# Nanobody recognition of a Streptomyces helix-turn-helix regulator

The surface covered by the nanobody lay in the C-terminal half of the target, a helix-turn-helix transcriptional regulator from Streptomyces. It was a patch of β-strands and connecting loops, where charged side chains were interspersed with glycines, prolines and a few aliphatic residues.

Target sequence: MTTPAAPPADGLDRVAPRLRDMRRSRGLTLEAAAQRAGLSPAHLSRLETGHRQPSLPMLLALARIYGTTVGEVLGELPPEEQPVIRGGRTAPMNADGWTYHQVGASGRAMQALRVVVPYGAQGDLVRVHPGEEWLYVLSGRLRLALGDTVHEMGPGDSAHFDSLTPHRIAAAGPEGAELLFMHTLLQSPDLHPHV

Starting nanobody: EVQLVESGGGLVQAGGSLRLSCAASGFTVSSNAMTWYRQAPGKEREWVAAILASGTTAYADSVKGRFTISRDNSKNTVYLQMNSLKPEDTAVYYCNVFGRNSGGKLEDYWGQGTQVTVSS

This is the structural model for those sequences.
Amino acid sequence: MTTPAAPPADGLDRVAPRLRDMRRSRGLTLEAAAQRAGLSPAHLSRLETGHRQPSLPMLLALARIYGTTVGEVLGELPPEEQPVIRGGRTAPMNADGWTYHQVGASGRAMQALRVVVPYGAQGDLVRVHPGEEWLYVLSGRLRLALGDTVHEMGPGDSAHFDSLTPHRIAAAGPEGAELLFMHTLLQSPDLHPHV
Amino acid sequence: EVQLVESGGGLVQAGGSLRLSCAASGFTVSSNAMTWYRQAPGKEREWVAAILASGTTAYADSVKGRFTISRDNSKNTVYLQMNSLKPEDTAVYYCNVFGRNSGGKLEDYWGQGTQVTVSS
């Protein structure tokens, strides 16, 4: 039997050294990068040595701090000059029970992920960063907290909001939720040091 | 019109197996999260298993390792394979989907249920 499986999720095996290299190339100490990401230095150290897998919110935060994309952190090769990304070609990543994979082209201003949120998984508090967020529920039940308001969402519902608005997502039912999640890479001057 | 029809229930001795089916119409099983619930006499309805559009599955702790949810997209049908059955698994089993009706309102759709009885 030689049926090819979906591309392997080997980006997780290489994520740790990439995070360390990206931090070092930006001249950030472990302590400075951890503080900006809202992590303890011990937590970031475990991510950089492979002793802990990053959550989706953590990958988003680190990508923004290092001026890069989630796709580059995961080591996915950008589709060279290709506007169409074929659905069977991206490797999924599993972290803290969440499943996600890049569905937009790397290196673009707008980044897109397909995300599976399991019921009962409680994500870390998402750090607020400059930019816009857009999400669209594909299946299941989603709870979105935006500032002081909680929204229950189902298939076909979408939300569009400023990333500076405090926000959290969770599955609202035992079936979990699947969504498309898009965000822009708007960076503060502190997140885009001149290189 | 969304409809869900469960079948495959019955009487089985402890340690035995059953396979439940949920035939769906009015929507595409592979595009939705499909869920099994059960309700024992005198108890609240409880979640058993789910399969998401992606194919990702999840199980209640009480059935993990014994039950397997799956689907056949060509038949628009979801299955629940129940192995190593225990008397505690005795319940009416329901298939569920959460989606939009023709008026755009989100709601749950349920089948009529199929009885599973496990004798000791």
């Amino acid at each position: 039997m030689t049926t090819p499986a979906a591309p392997p999720a080997d980006g997780l095996d290489r994520v740790a050294p990439r995070l360390r290299d990206m931090r070092r190339s930006r001249g950030l100490t472990l302590e400075a990068a951890a503080q900006r990401a809202g992590l303890s230095p011990a937590h970031l150290s475990r991510l950089e040595t492979g002793h802990r897998q990053p959550s989706l919110p953590m990958l988003l935060a680190l990508a923004r701090i290092y001026g890069t994309t989630v796709g580059e952190v995961l080591g996915e090769l950008p589709p060279e000059e290709q506007p169409v990304i074929r659905g069977g070609r991206t490797a999924p990543m599993n972290a803290d029970g969440w499943t996600y994979h890049q569905v937009g082209a790397s290196g673009r201003a707008m980044q897109a992920l397909r995300v599976v949120v399991p019921y009962g998984a409680q994500g870390d508090l998402v750090r607020v960063h400059p930019g816009e967020e857009w999400l669209y529920v594909l299946s299941g039940r989603l709870r979105l907290a935006l500032g002081d308001t909680v929204h229950e969402m189902g298939p076909g519902d979408s939300a569009h909001f400023d990333s500076l608005t405090p926000h959290r997502i969770a599955a609202a039912g035992p079936e979990g939720a699947e969504l498309l999640f898009m965000h822009t890479l708007l960076q503060s001057p502190d997140l885009h040091p001149h290189v | 019109e969304v409809q869900l029809v469960e079948s495959g229930g019955g009487l089985v001795q402890a340690g035995g197996s059953l396979r439940l089916s949920c035939a769906a119409s009015g929507f595409t099983v592979s595009s939705n999260a499909m869920t099994w619930y059960r309700q024992a006499p005198g108890k609240e309805r409880e979640w058993v298993a789910a399969i998401l559009a992606s194919g990702t599955t999840a199980y209640a702790d009480s059935v993990k390792g014994r039950f397997t949810i799956s689907r056949d997209n060509s038949k628009n049908t979801v299955y629940l394979q129940m192995n190593s059955l225990k008397p505690e698994d005795t319940a009416v089993y329901y298939c569920n989907v959460f989606g939009r009706n023709s008026g755009g309102k989100l709601e749950d759709y349920w089948g009529q249920g199929t009885q599973v009885t496990v004798s000791s």

All structures and binding effects described here were computed, and none was measured. Residues are numbered sequentially along each chain, without an antibody numbering scheme.

In the starting model, the binder's CDR3 placed F98 against target R141 and P155, and L106 against target G154. Its R100 and D108 formed salt bridges with target D157 and R141, respectively. In CDR2, A50 rested on target E175 and S54 was hydrogen-bonded to target E178, while framework W47 lay against target P174.

Every mutation was made in the binder. Each candidate was compared with the parent sequence, meaning the best design up to that point.

## L52V

Replacing L52 in CDR2 with valine sharply reduced predicted binding. The leucine had made only light contact with target V116, E175 and E178, yet the candidate could not be placed on the target with confidence. Valine is shorter and branches closer to the backbone, so it may have lacked the reach or shape to fill this space.

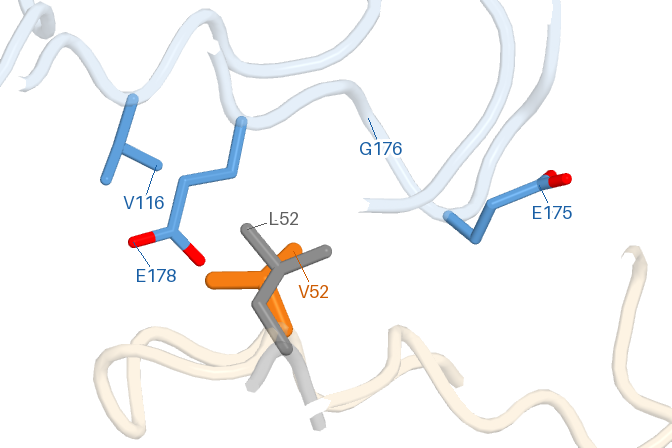
L52V beside target V116, E175, G176 and E178, with the old side chain in gray, the new one in orange and target residues in blue. Here and below, any dashes link polar atoms that lie close in one sampled model; the text counts only contacts that most of the models share.

## L106N

With L106N in CDR3, predicted affinity was essentially unchanged. Asparagine kept the leucine's packing against target G154 and added a hydrogen bond to the backbone of target P155. The new bond may only have offset the cost of taking an amide out of water. The parent sequence kept its leucine.

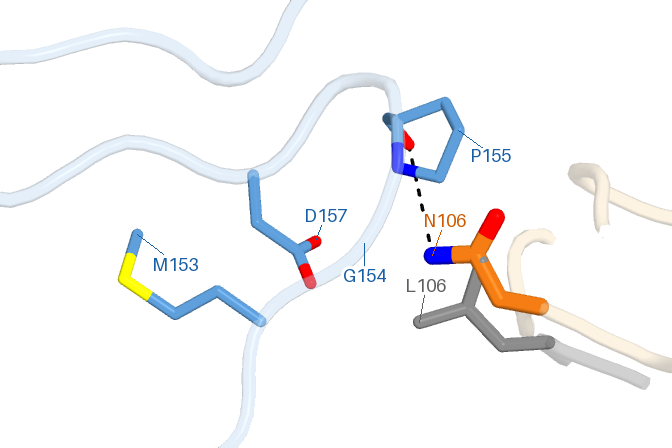
L106N with target M153, G154, P155 and D157.

## T56V and F98H

Together, T56V in CDR2 and F98H in CDR3 made the nanobody far less likely to bind, by the model. T56 had only grazed target V116, whereas F98 had packed against target R141 and P155. No reliable complex emerged. A smaller, more polar ring at 98 was a plausible cause, although the loss of the threonine hydroxyl could not be excluded.

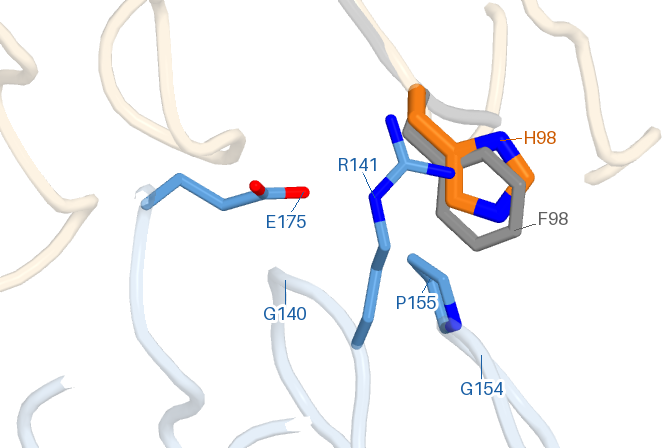
F98H, laid onto the parent's pose, with target G140, R141, G154, P155 and E175.

## F98G

Predicted affinity fell steeply with F98G alone. Glycine removed the whole ring that had covered target R141 and P155, and the binding mode became uncertain. Aromatic faces pair well with proline rings and arginine side chains, so this packing probably helped anchor CDR3. Glycine may also have loosened the loop.

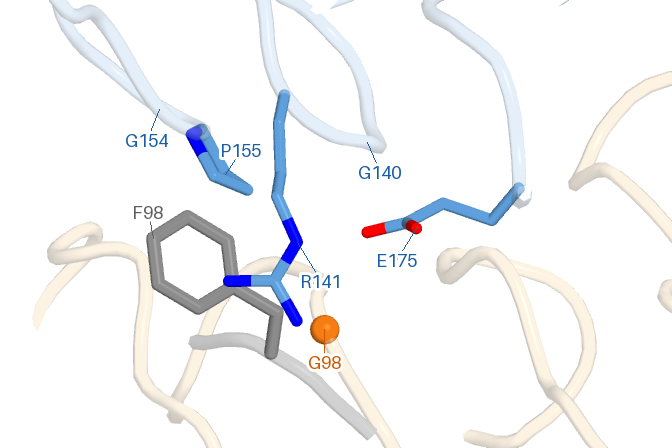
F98G, laid onto the parent's pose, with target G140, R141, G154, P155 and E175.

## S54K

The CDR2 mutation S54K greatly reduced predicted binding. Serine had bonded to target E178 through both a backbone and a side-chain hydrogen bond, but the lysine candidate had no dependable docked structure. Although lysine could in principle pair with that glutamate, target R114 was also nearby and may have repelled it.

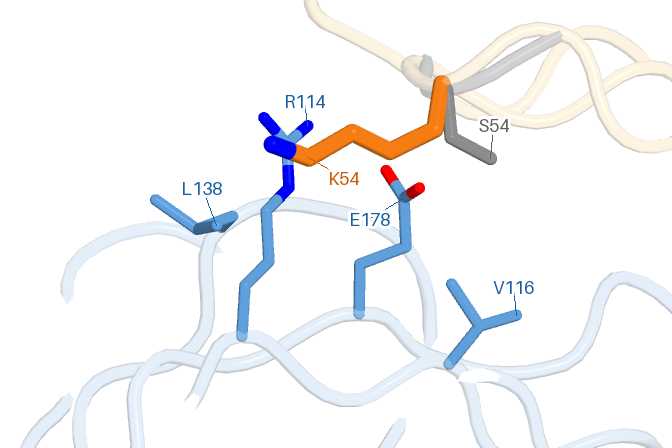
S54K, laid onto the parent's pose, with target R114, V116, L138 and E178.

## A33L and L106I

Combining A33L in CDR1 with L106I in CDR3 caused a large decrease in predicted affinity. A33 had sat just within reach of target S139 and G140, and L106 had rested on target G154. The model found no convincing arrangement for this candidate. Leucine may have crowded the target backbone, or the β-branched isoleucine may have disturbed CDR3, and the two effects could not be separated.

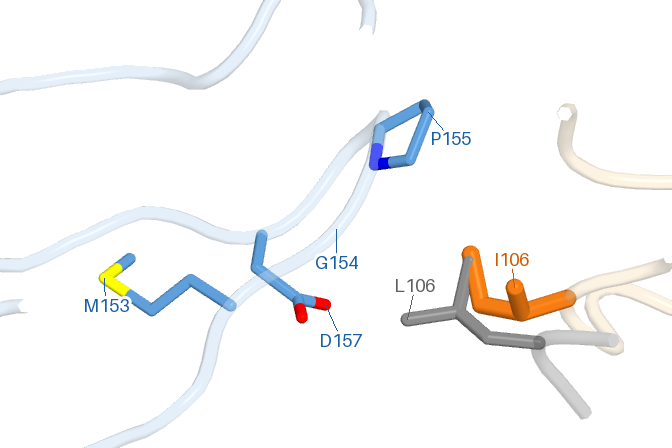
L106I with target M153, G154, P155 and D157.

## S54Q

S54Q left predicted binding about where it had been. Glutamine gave up the serine's side-chain hydrogen bond, retained the backbone bond to target E178, and packed against target R114 and E178. A long neutral residue therefore fitted here, which suggested that lysine's difficulty had been charge more than size. The mutation was not carried forward.

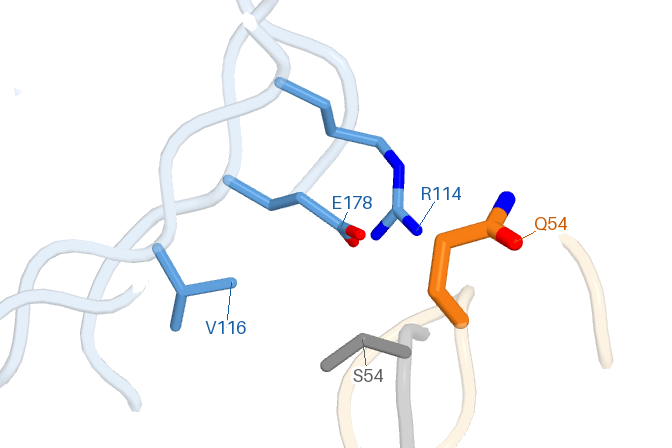
S54Q with target R114, V116 and E178.

## D108K

The charge reversal D108K in CDR3 left the candidate much less likely to bind, according to the model. Aspartate had formed a salt bridge with target R141, and without it no well-defined complex was obtained. Lysine presumably turned an attraction into a repulsion, next to the same arginine that supported the binder's F98.

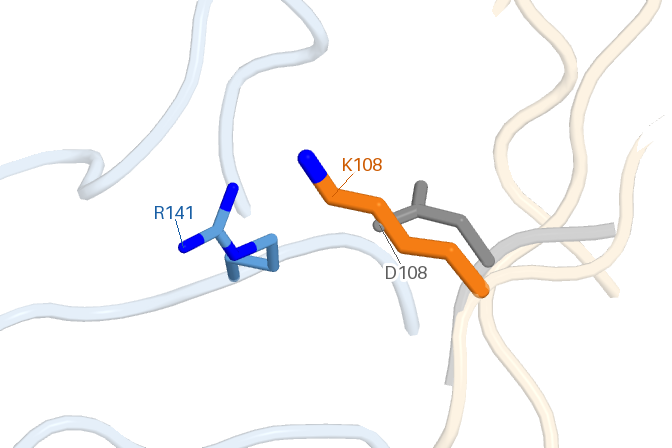
D108K with target R141.

## S31V and S54R

When S31V in CDR1 was paired with S54R in CDR2, predicted binding was severely reduced. S31 had merely brushed target L138, while S54 had supplied the hydrogen bonds to target E178. The candidate's position on the target was unresolved. The result echoed S54K and was consistent with a positive charge being unwelcome near target R114, though the valine may have contributed.

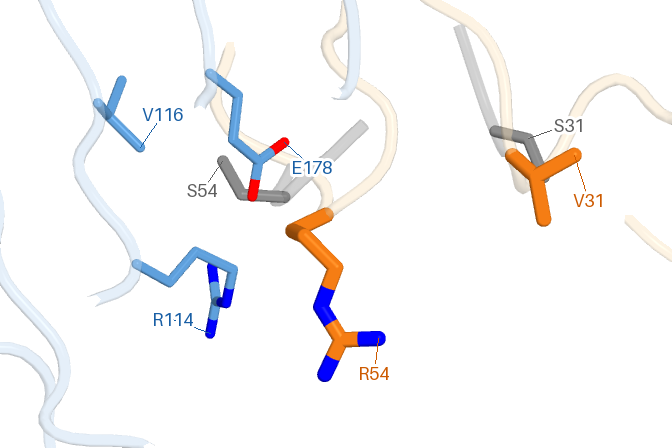
S54R and S31V, with target R114, V116 and E178.

## A53W and R100Y

Predicted affinity dropped markedly for the candidate carrying A53W in CDR2 and R100Y in CDR3. A53 had lightly touched target S139 and E178. R100 had both paired with target D157 and hydrogen-bonded to the backbone of target P155. Tyrosine could not replace that salt bridge, and tryptophan added considerable bulk close to the target. Either could explain why no trustworthy complex was found.

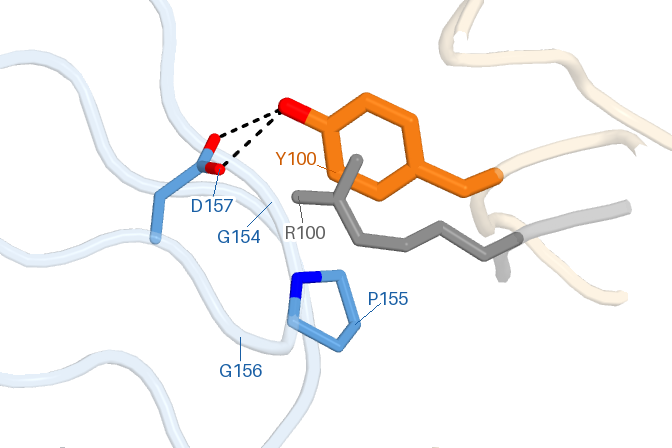
R100Y with target G154, P155, G156 and D157.

## T35N

T35N, at the end of CDR1, improved predicted binding. Like the threonine, asparagine made only marginal contact with target E175. The visible gain came elsewhere, as the binder's L52 now packed against that glutamate. The mutation may have let CDR2 settle closer, but its own contacts did not explain the benefit. This candidate became the parent sequence.

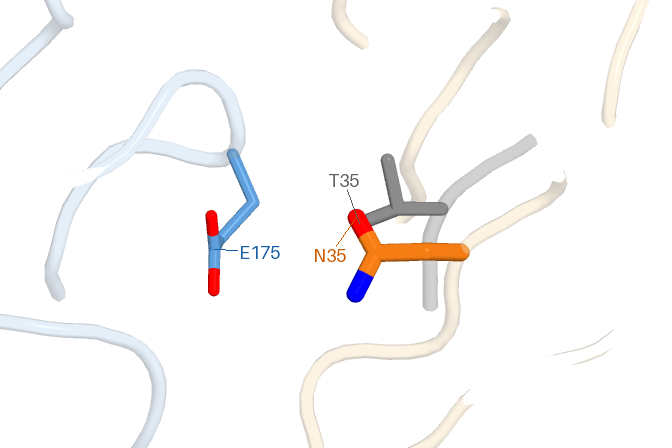
T35N with target E175.

## A53H

Introducing A53H into the T35N parent decreased predicted affinity. Alanine had been in slight contact with target S139 and E178, and the histidine candidate formed a backbone hydrogen bond to S139. The added bond did not account for a loss, and accommodating the larger ring may have cost more than the bond returned. Alanine was retained.

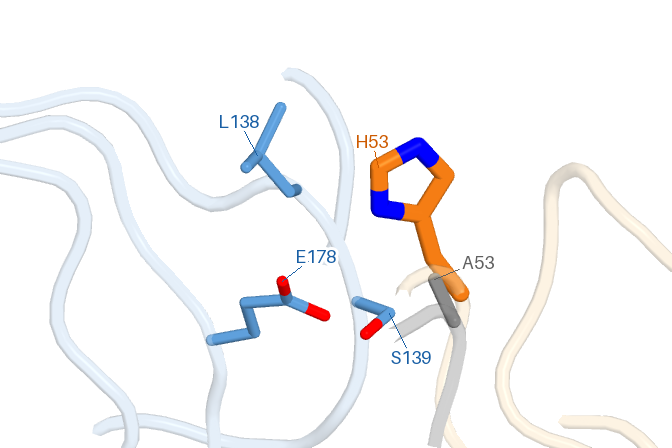
A53H with target L138, S139 and E178.

## N32H and S54G

With N32H in CDR1 and S54G in CDR2, predicted affinity increased. Histidine, like asparagine before it, only skimmed target S139. In this parent S54 had bonded to target E178 through the backbone alone, and glycine preserved that bond. The binder's neighboring A53 gained a backbone hydrogen bond to target S139.

Glycine's conformational freedom may have allowed the CDR2 turn to fit better, but neither mutation was tested alone. Both joined T35N in the parent sequence.

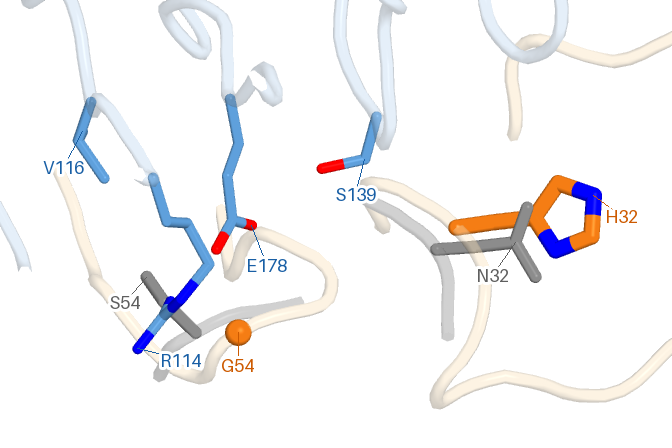
S54G and N32H with target R114, V116, S139 and E178.

## N35R and L52Q

The pair N35R and L52Q strongly reduced predicted binding. Both positions had faced target E175, with N35 at the edge of contact and L52 packed against it. Despite the prospect of an arginine–glutamate pair, the model could not settle on a complex. Arginine may have been too long for the space, and glutamine would have weakened the nonpolar packing at 52.

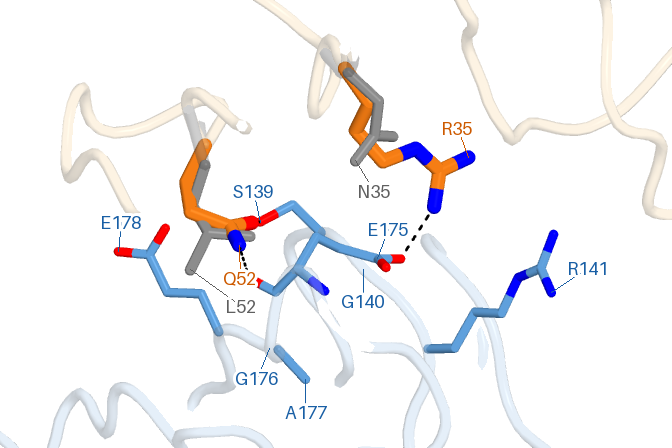
L52Q and N35R with target S139, G140, R141, E175, G176, A177 and E178.

## N35Y and F98H

By the model, a candidate bearing N35Y and F98H was far less likely to bind. It put a large ring where N35 had just reached target E175, and altered the ring that lay on target R141 and P155. No credible binding mode remained. Histidine at 98 had now featured in two large losses, but each time with a second mutation that could share the blame.

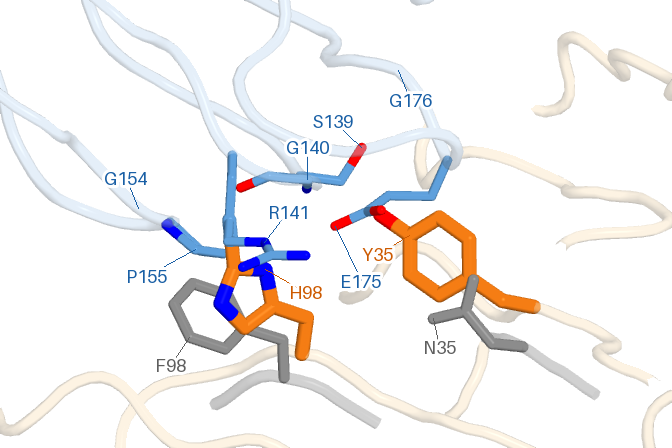
F98H and N35Y with target S139, G140, R141, G154, P155, E175 and G176.

## A50K and F98V

A large fall in predicted affinity followed A50K in CDR2 together with F98V. A50 had packed directly on target E175, probably leaving little room for lysine despite the complementary charge. Valine kept position 98 nonpolar but lacked the broad face that had covered target R141 and P155. The complex was too uncertain to show which change mattered more.

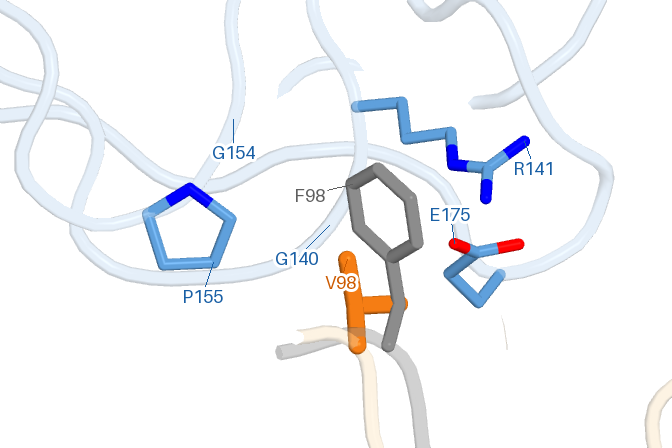
F98V with target G140, R141, G154, P155 and E175.

## A33T and L106S

For A33T combined with L106S, predicted binding was greatly reduced. In the parent, A33 had lain close to target S139, G140 and E175, and L106 had covered target G154. The candidate could not be docked reliably. Threonine may have crowded the first site, or serine may have been too short for the second. Polarity alone at 106 seemed an unlikely cause, since asparagine had been tolerated.

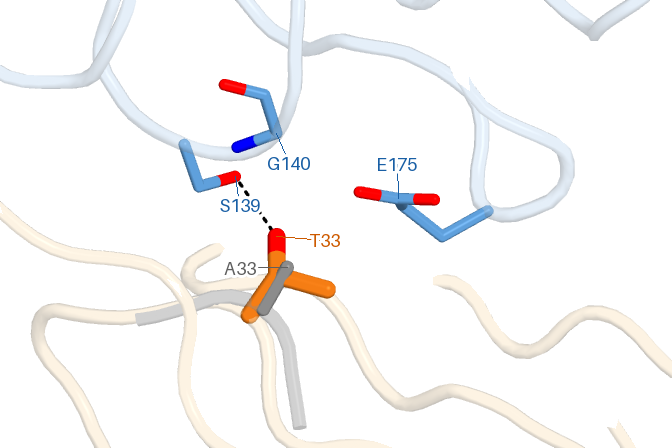
A33T with target S139, G140 and E175.

## A53H in the N32H, T35N, S54G background

Made in the updated parent, A53H again decreased predicted affinity. Alanine already had the backbone hydrogen bond to target S139. The histidine candidate kept it, added another to target E178, and packed against target L138 and E178. These extra contacts did not explain the decline, which might have reflected strain or the cost of burying a polar ring. The mutation was discarded.

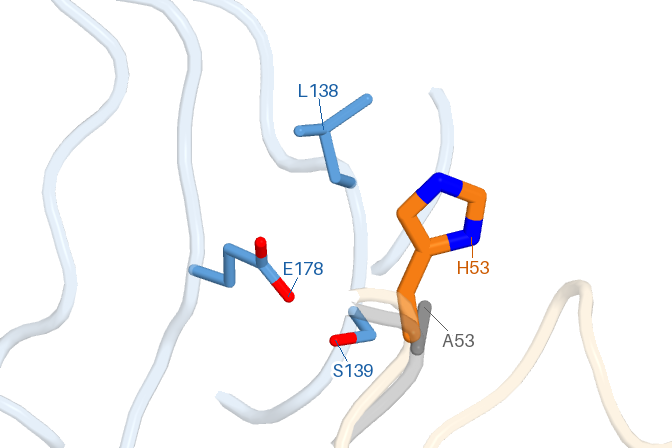
A53H with target L138, S139 and E178.

## The resulting nanobody

The best design carried N32H, T35N and S54G. Its predicted binding was greatly improved over the start, although confidence in the modelled interface was only moderate.

Final nanobody: EVQLVESGGGLVQAGGSLRLSCAASGFTVSSHAMNWYRQAPGKEREWVAAILAGGTTAYADSVKGRFTISRDNSKNTVYLQMNSLKPEDTAVYYCNVFGRNSGGKLEDYWGQGTQVTVSS

CDR3 kept its original interactions. CDR2 engaged more of the target, with L52 against target E175, T56 against target V116, and A53 hydrogen-bonded through the backbone to target S139.

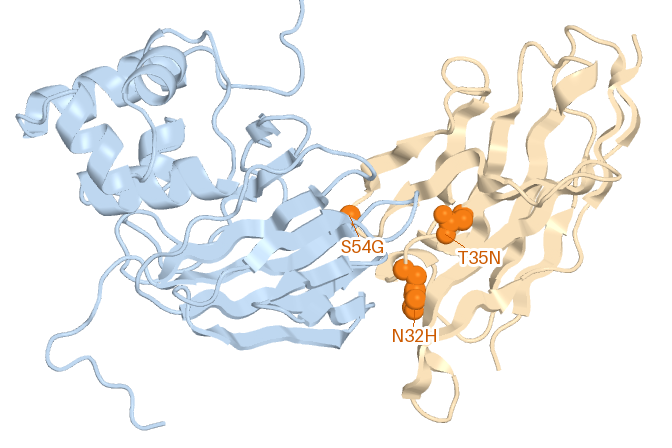
The whole final complex, with the target in pale blue, the binder in pale orange and side chains that differ from the start as orange spheres.

## What the predictions favor on this target

In CDR3, the predictions favor phenylalanine at binder position 98, over target R141 and P155, and an acidic residue at 108 to pair with R141. Arginine at 100, facing target D157, is worth keeping, though it was never changed alone. Either leucine or asparagine at 106 can cover target G154.

On the other side of the site, the modelled interface rests on binder W47 against target P174, A50 and L52 against target E175, and T56 against target V116. The predictions favor asparagine over threonine at 35, alanine at 53, and a neutral residue at 54 that preserves the backbone bond to target E178. Glycine at 54 did best, in company with histidine at 32.

The changes to avoid, by the model, are positive charge at 54 or 108, loss of the ring at 98, valine at 52 and histidine at 53. Larger residues at 33 and 50, and arginine or tyrosine at 35, are also suspect, though they were tried only in pairs. Close fit of the binder's loops appears to count for more here than added side-chain contacts.